Mutating a nanobody against an Escherichia coli adhesin regulator

The target was an adhesin biosynthesis transcription regulatory family protein from Escherichia coli, possibly a single domain of it.

Target sequence: MRNFWKTNKKRYAYPGCMGAEQFDLLIDISAIHSEKVISALKDYYVTGLEPKDACKKNKVSMSYFSVSRNKLMLLNSLVASVARYYSPASV

Starting nanobody and initial reference, numbered sequentially like the target: QVQLVESGGGLVQAGGSLRLSCAASGSILGLGNTGWYRQAPGKQRELVATILRDGDTYYADSVKGRFTISRDNAKNTVYLQMNSLKPEDTAVYYCRHRYALGGEPYDYWGQGTQVTVSS

Predicted complex (target, then binder):
């Protein structure tokens, strides 16, 4: 059985490439509630800080950051996969 | 093929100003985030400033209030206005542009421009 994550690995979010509005929307639909980790994730995905600098600035452990980054990465991949149901196919 | 070309570096006295330019060979600067990085001899490269796709900006604490990043999409150019320069600002300054398109990341670096601030 094909795993969704294997086929969508190329579409997960990349550091420094995400727009602020996109990030805020993903956070809004996520289960991530810690303001510290949200700020660290924004520094990583939107601003483009390295993980250690984002964690140091926001006083978040690397392990908590890593777990939360994986959750957001998976969420972003899911949203990308469902997006075709909200956008007309190109004709 | 997309290229980023920095210009505007040089030798300047402490307290002086320089304006760096990062010109892109294609109309890609509106697609993502553009940052300026610097690397002094023997030190790790550090983020100085970034301007996001939506125009929001970030500055490292060491340059906040002295440096201003801006973007002119019509000219495909990002600028770094550096005021009140200090000897510790001496470094090679690099432009970096990142965006994602169709699920693929794109990550471009310029070749760098030297900034030397004399005391």
């Amino acid at each position: 059985m094909r795993n969704f994550w294997k086929t969508n690995k190329k579409r997960y979010a990349y550091p420094g490439c995400m727009g602020a509005e996109q990030f805020d929307l993903l956070i809004d639909i996520s289960a991530i509630h810690s303001e510290k980790v949200i700020s660290a994730l924004k520094d990583y995905y939107v601003t483009g800080l390295e993980p250690k600098d984002a964690c140091k600035k926001n006083k978040v452990s690397m392990s908590y950051f890593s777990v939360s980054r994986n959750k957001l990465m998976l969420l972003n991949s899911l949203v990308a996969s469902v997006a075709r149901y909200y956008s007309p196919a190109s004709v | 093929q997309v290229q980023l070309v920095e210009s505007g570096g040089g030798l300047v006295q402490a307290g002086g100003s320089l304006r760096l330019s990062c010109a892109a060979s294609g109309s890609i600067l509106g697609l993502g985030n553009t940052g300026w990085y610097r690397q002094a001899p023997g030190k790790q490269r550090e983020l100085v400033a970034t301007i996001l796709r939506d125009g929001d900006t970030y500055y490292a604490d060491s340059v906040k209030g002295r440096f201003t990043i801006s973007r002119d999409n019509a000219k495909n150019t990002v600028y770094l206005q550096m005021n009140s320069l200090k000897p510790e600002d001496t470094a090679v300054y690099y432009c970096r542009h990142r965006y994602a398109l169709g699920g693929e990341p794109y990550d471009y670096w310029g070749q760098g421009t030297q900034v030397t601030v004399s005391s």

Every structure and effect on binding below is a model's prediction, presumably a fair estimate, and none was measured.

Mutant 1. G103P, in CDR3, scored about level with the reference. The glycine had only grazed target K10, R11 and Y14, and the proline grazed Y14 alone. Proline restricts the backbone far more than glycine, but this lightly engaged position seemed to tolerate it. The starting design remained the reference.

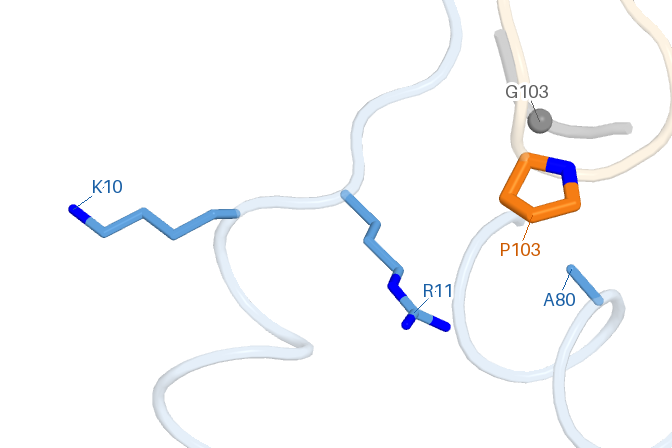
G103P near target K10, R11 and A80, with the old side chain in gray, the new one in orange and target residues in blue. Dashes in these pictures mark polar contacts in a single prediction; the text goes by what most predictions agree on, which may be fewer bonds.

Mutant 2. R98D/Y99L/G103S, all in CDR3, scored below the reference and was dropped. Binder R98 had hydrogen-bonded to the backbone of target P15 and lain against G16 and C17, whereas binder Y99 and G103 made only glancing contact. The model could not place the mutant reliably, so neither the charge reversal nor its companions could be singled out.

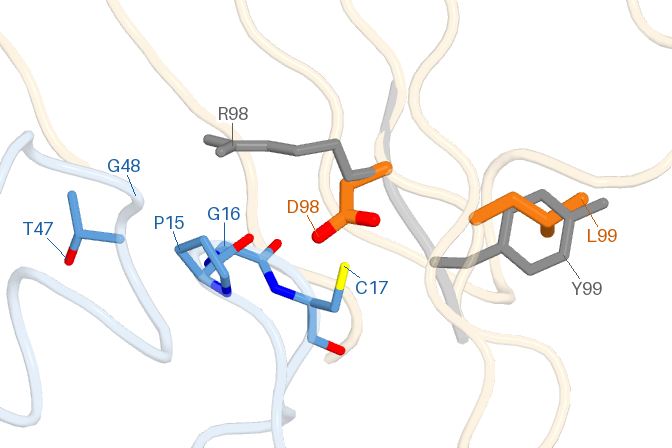
R98D and Y99L, overlaid on the reference pose, near target P15, G16 and C17.

Mutant 3. For R98F/Y99L/P105W, again in CDR3, the predicted effect was negative. Binder P105 had rested against target Y14, and R98 against G16 and C17. Large aromatic rings might have crowded this target loop, but no dependable pose emerged to show it. The reference was unchanged.

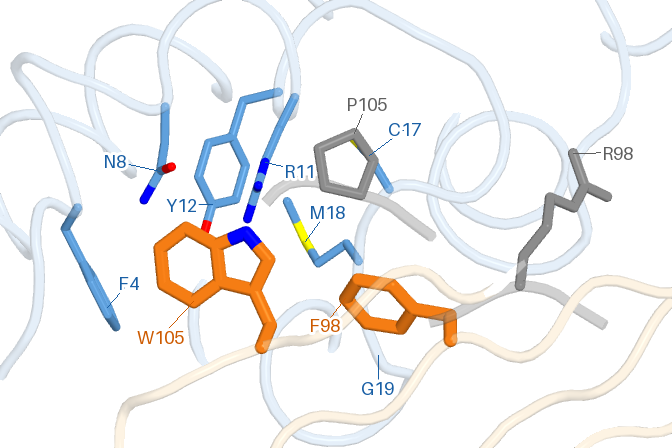
R98F and P105W with target residues including R11, Y12, C17 and M18.

Mutant 4. D54E, in CDR2, left predicted affinity essentially unchanged. The aspartate had brushed target A20, and the longer glutamate brushed G19 as well. Neither target residue offers a charged partner, which may explain why extra reach gained nothing. The mutation was not kept.

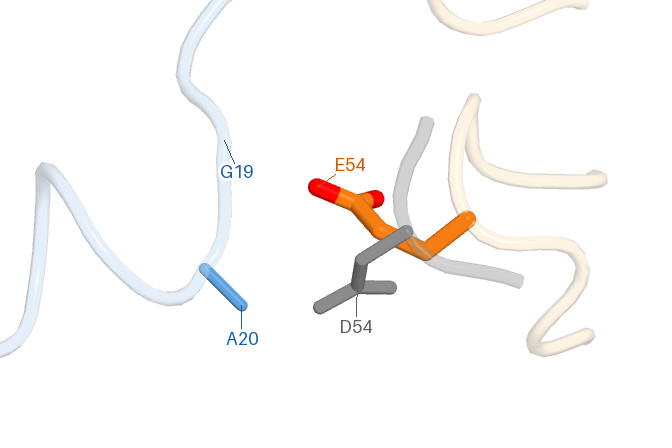
D54E beside target G19 and A20.

Mutant 5. T50I/Y99Q/G103R was inferior by the score and was discarded. Binder T50, in CDR2, had lightly touched target T47, while Y99 and G103 in CDR3 skimmed the target loop spanning K10 to C17. An arginine near target K10 and R11 could have been repelled, but the mutant's placement was too uncertain to tell.

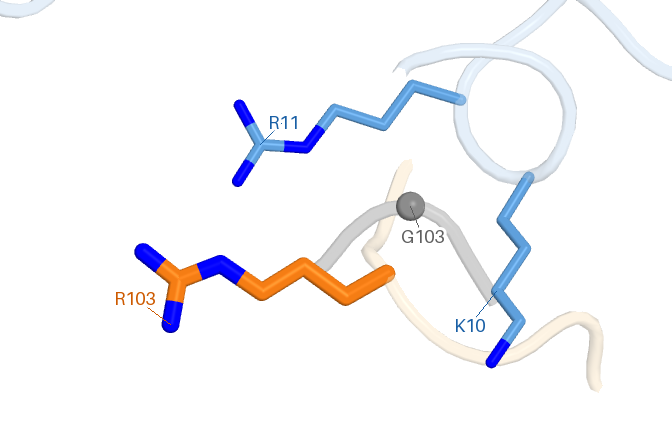
G103R, overlaid on the reference pose, near target K10 and R11.

Mutant 6. With T50D in CDR2, predicted affinity was lower. The threonine's contact with target T47 had been faint, yet this mutation alone left the model without a convincing pose. A carboxylate may be costly here if binding screens it from water. The reference kept T50.

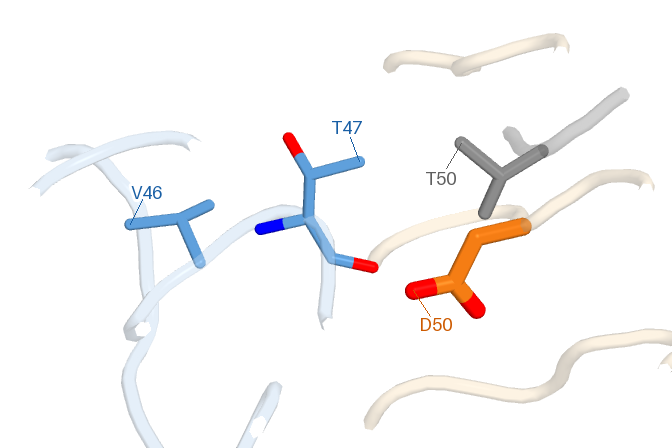
T50D beside target V46 and T47.

Mutant 7. Y99N/P105M/Y106N, in CDR3, scored above the reference. Where proline had leaned on target Y14, the long, flexible methionine lay against P15 and C17. Binder position 99 still just grazed C17, and position 106 had no lasting contact before or after. The new hydrophobic packing was a plausible cause, though untested alone. This triple mutant became the reference.

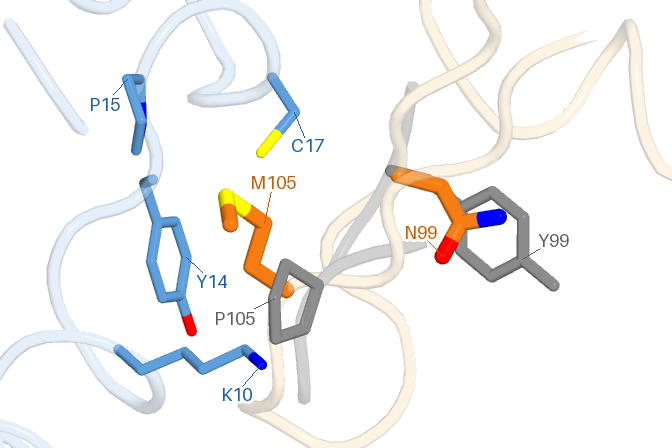
P105M and Y99N near target K10, Y14, P15 and C17.

Mutant 8. R96Y/E104M/M105R, in CDR3, scored far below the reference. Binder R96 had been in slight contact with target E50, E104 had formed a salt bridge with R11, and M105 had covered P15 and C17. No reliable pose remained. Removing an acid and adding a base beside a positively charged target segment may have contributed. None of these mutations was retained.

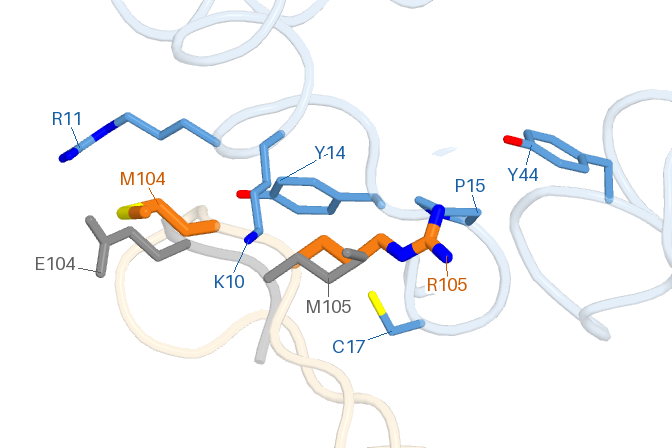
M105R and E104M, overlaid on the reference pose, near target R11, Y14, P15 and C17.

Mutant 9. The predicted effect of T50L/Y58K/G103K was strongly negative. In CDR2, binder Y58 had rested on target T47 and L49, with T50 close to T47, while G103 in CDR3 had skimmed R11 and Y14. Lysine is a poor substitute for an aromatic face and carries the same charge as target R11, but the mutant could not be positioned well enough to test either idea. The reference stood.

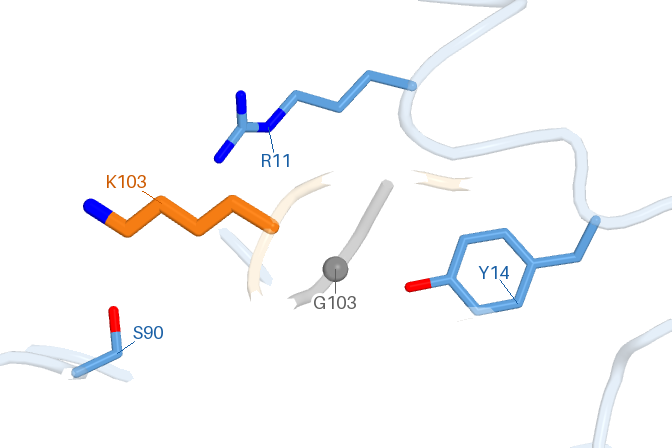
G103K, overlaid on the reference pose, near target R11, Y14 and S90.

Mutant 10. R98G, in CDR3, was superior by the score. Glycine gave up the arginine's hydrogen bond to the target P15 backbone and kept only a light touch on G16 and C17. However, the pose shifted: binder N33 gained a hydrogen bond to the M18 backbone, framework Y37 gained one to the G48 backbone, and framework R45 formed a salt bridge with target E50. The arginine, despite its own contacts, had probably obstructed a better overall fit. R98G joined the reference.

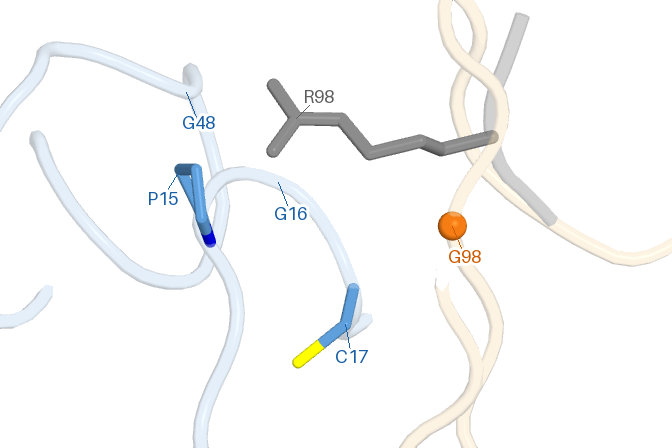
R98G near target P15, G16, C17 and G48.

Mutant 11. G98F/N106Y/D107A, in CDR3, had much lower predicted affinity. The phenylalanine pressed on target G16 and C17 and the tyrosine reached K6, while alanine lost the aspartate's packing on Y14. The pose moved again. Binder A100 lost its backbone hydrogen bond with C17, and M105 exchanged target A13 and Y45 for Y12. Renewed bulk at position 98 may have undone the fit, although it was not isolated. The mutant was set aside.

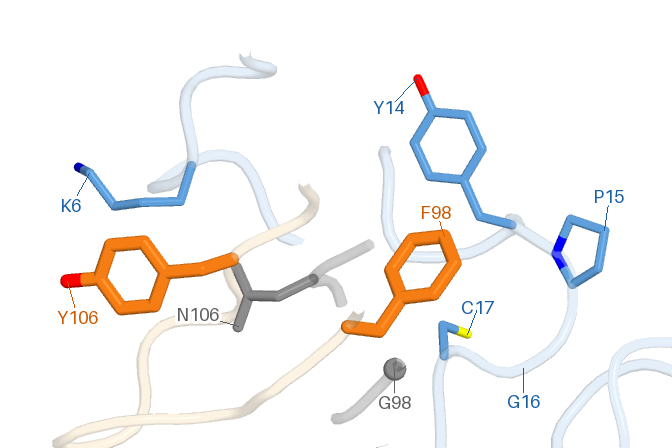
G98F and N106Y with target K6, Y14, G16 and C17.

Mutant 12. A100P/M105P/N106Y, in CDR3, was greatly inferior by the score. P100 lay against target M18 but lost the backbone hydrogen bond with C17, perhaps because proline has no amide hydrogen. Binder M105 had by now nestled among target A13, Y14, C17, Y45, M73 and N76, whereas P105 met only R11. Y106 made no persistent contact. Either proline could have been costly, and the reference was retained.

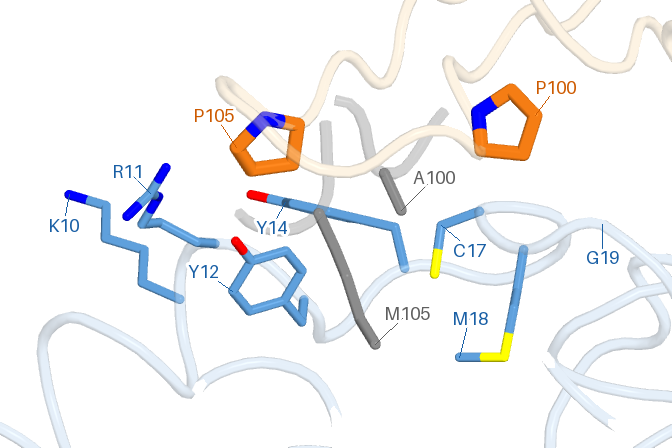
M105P and A100P near target R11, Y14, C17 and M18.

Mutant 13. N33Y, in CDR1, scored far below the reference. The asparagine had hydrogen-bonded to the backbone of target G16, M18 and V46, linking separate stretches of the chain. With tyrosine, the model found no trustworthy arrangement. A large ring probably could neither fit this space nor reproduce the bonds of a compact amide, so N33 stayed.

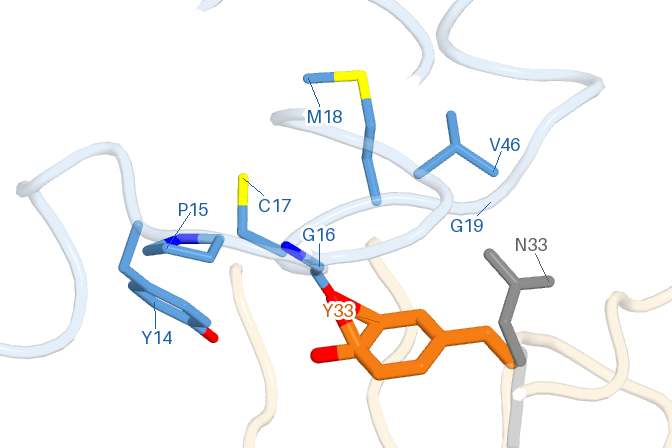
N33Y among target residues including G16, M18 and V46.

Mutant 14. For A100I, in CDR3, the predicted effect was positive. Isoleucine preserved the backbone hydrogen bond with target C17 and added packing against C17 and M18. The larger branched side chain apparently covered surface that alanine could not reach, without disturbing the main chain. It was carried into the reference.

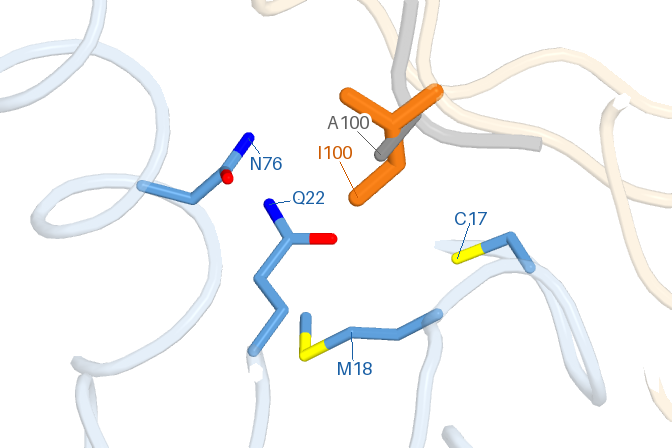
A100I near target C17, M18, Q22 and N76.

Mutant 15. N99D, in CDR3, made predicted affinity much lower. Both residues merely grazed target C17, so the direct contact did not explain the drop. Elsewhere, binder R96 gained a hydrogen bond to the G16 backbone, but the G103 backbone lost its bond to target N76 and E104 lost its salt bridge with K9. The added charge may have unsettled the binder's loop. The reference kept N99.

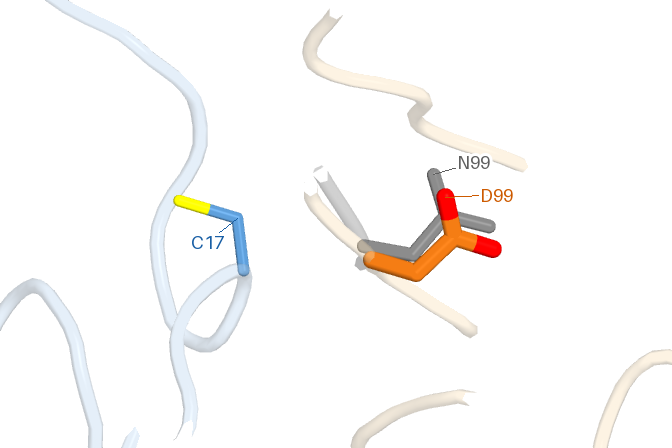
N99D beside target C17.

Mutant 16. G30Y/I100T/D107S scored above the reference. Position 30, in CDR1, had no sustained contact as either residue. In CDR3, T100 still packed against target C17 and gained a hydrogen bond to Q22, but gave up M18 and the backbone bond with C17. S107 rested on Y14 as the aspartate had, and binder G103 lost its bond to N76. Threonine's mix of methyl and hydroxyl groups may have suited the site, though credit could not be divided. This mutant became the reference.

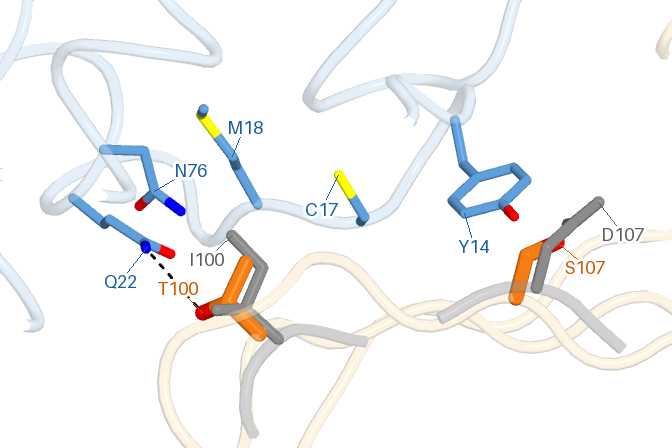
I100T and D107S near target Y14, C17, M18 and Q22.

Mutant 17. Y58W, in CDR2, was neither superior nor inferior by the score. Tryptophan covered target T47 and L49 just as tyrosine had, and binder Q44, in the framework, picked up contact with target K52. Either aromatic ring seemed sufficient for this patch, and the reference stayed as it was.

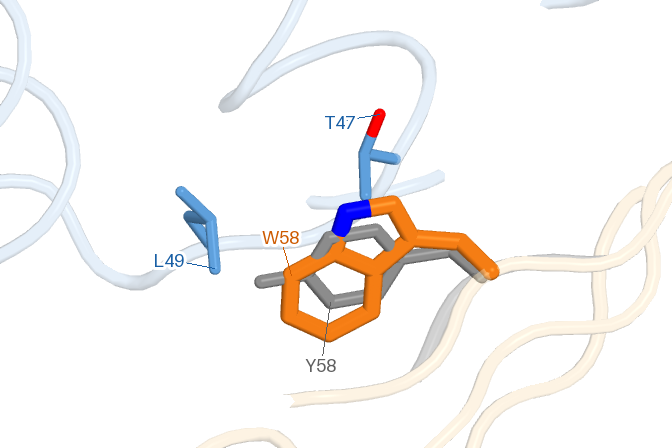
Y58W against target T47 and L49.

Mutant 18. The predicted effect of R96V, in CDR3, was strongly negative. In the current pose, the arginine had lain along target P15 and G16 and hydrogen-bonded to the backbone of both. Valine, short and nonpolar, made no lasting contact. Binder M105 also lost target A13, while T100 gained packing on Q22. Arginine's reach and hydrogen-bond donors were probably what this site needed, and R96 was kept.

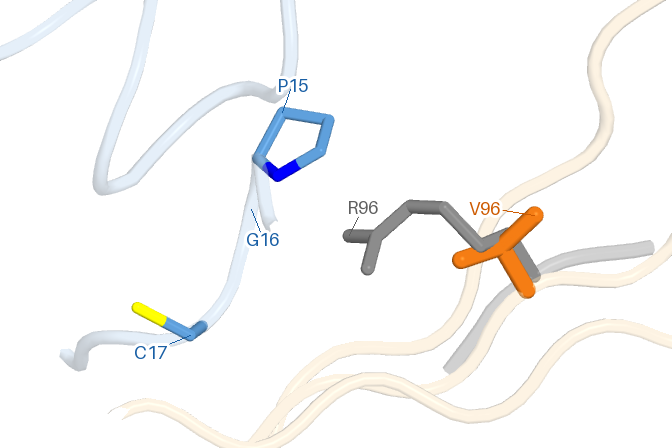
R96V near target P15, G16 and C17.

The best design was mutant 16, carrying G30Y/R98G/Y99N/A100T/P105M/Y106N/D107S. It scored far above the starting nanobody, and its interface was predicted with confidence.

Final sequence: QVQLVESGGGLVQAGGSLRLSCAASGSILYLGNTGWYRQAPGKQRELVATILRDGDTYYADSVKGRFTISRDNAKNTVYLQMNSLKPEDTAVYYCRHGNTLGGEMNSYWGQGTQVTVSS

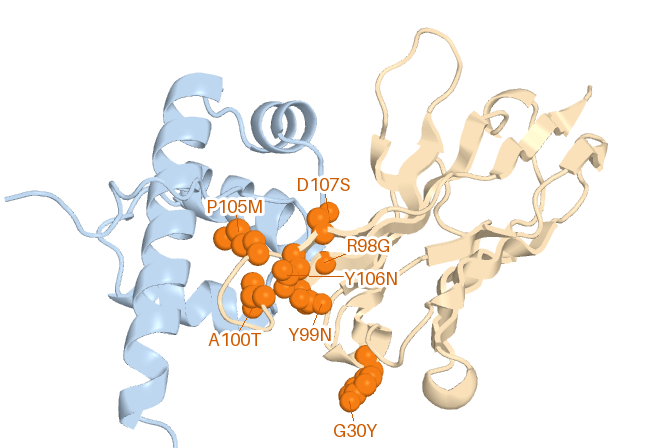
The whole final complex, with the target in pale blue, the binder in pale orange and side chains that differ from the start as orange spheres.

The predictions favored a binder that hydrogen-bonds to the target's backbone along P15 to M18 and V46 to G48. This called for a compact amide at binder 33, a long arginine at 96, and hydroxyl groups at 37 and 50. Glycine at 98 appeared to make room for that fit.

Around these bonds, the model favored methionine at binder 105 against target A13, C17, Y45, M73 and N76, and a branched residue at 100 against C17, with threonine also reaching Q22. Binder L47, L52 and an aromatic ring at 58 covered target V46 to L49, while S107 rested on Y14. Binder R45 and E104 supplied opposite charges for target E50 and K9.

The clearest things to avoid, by these predictions, were a bulky ring at binder 33, a short nonpolar residue at 96, aspartate at 50 or 99, and probably bulk at 98. Proline at 100 or 105, arginine at 105 and basic residues at 58 or 103 also appeared in poorer mutants, but only alongside other mutations.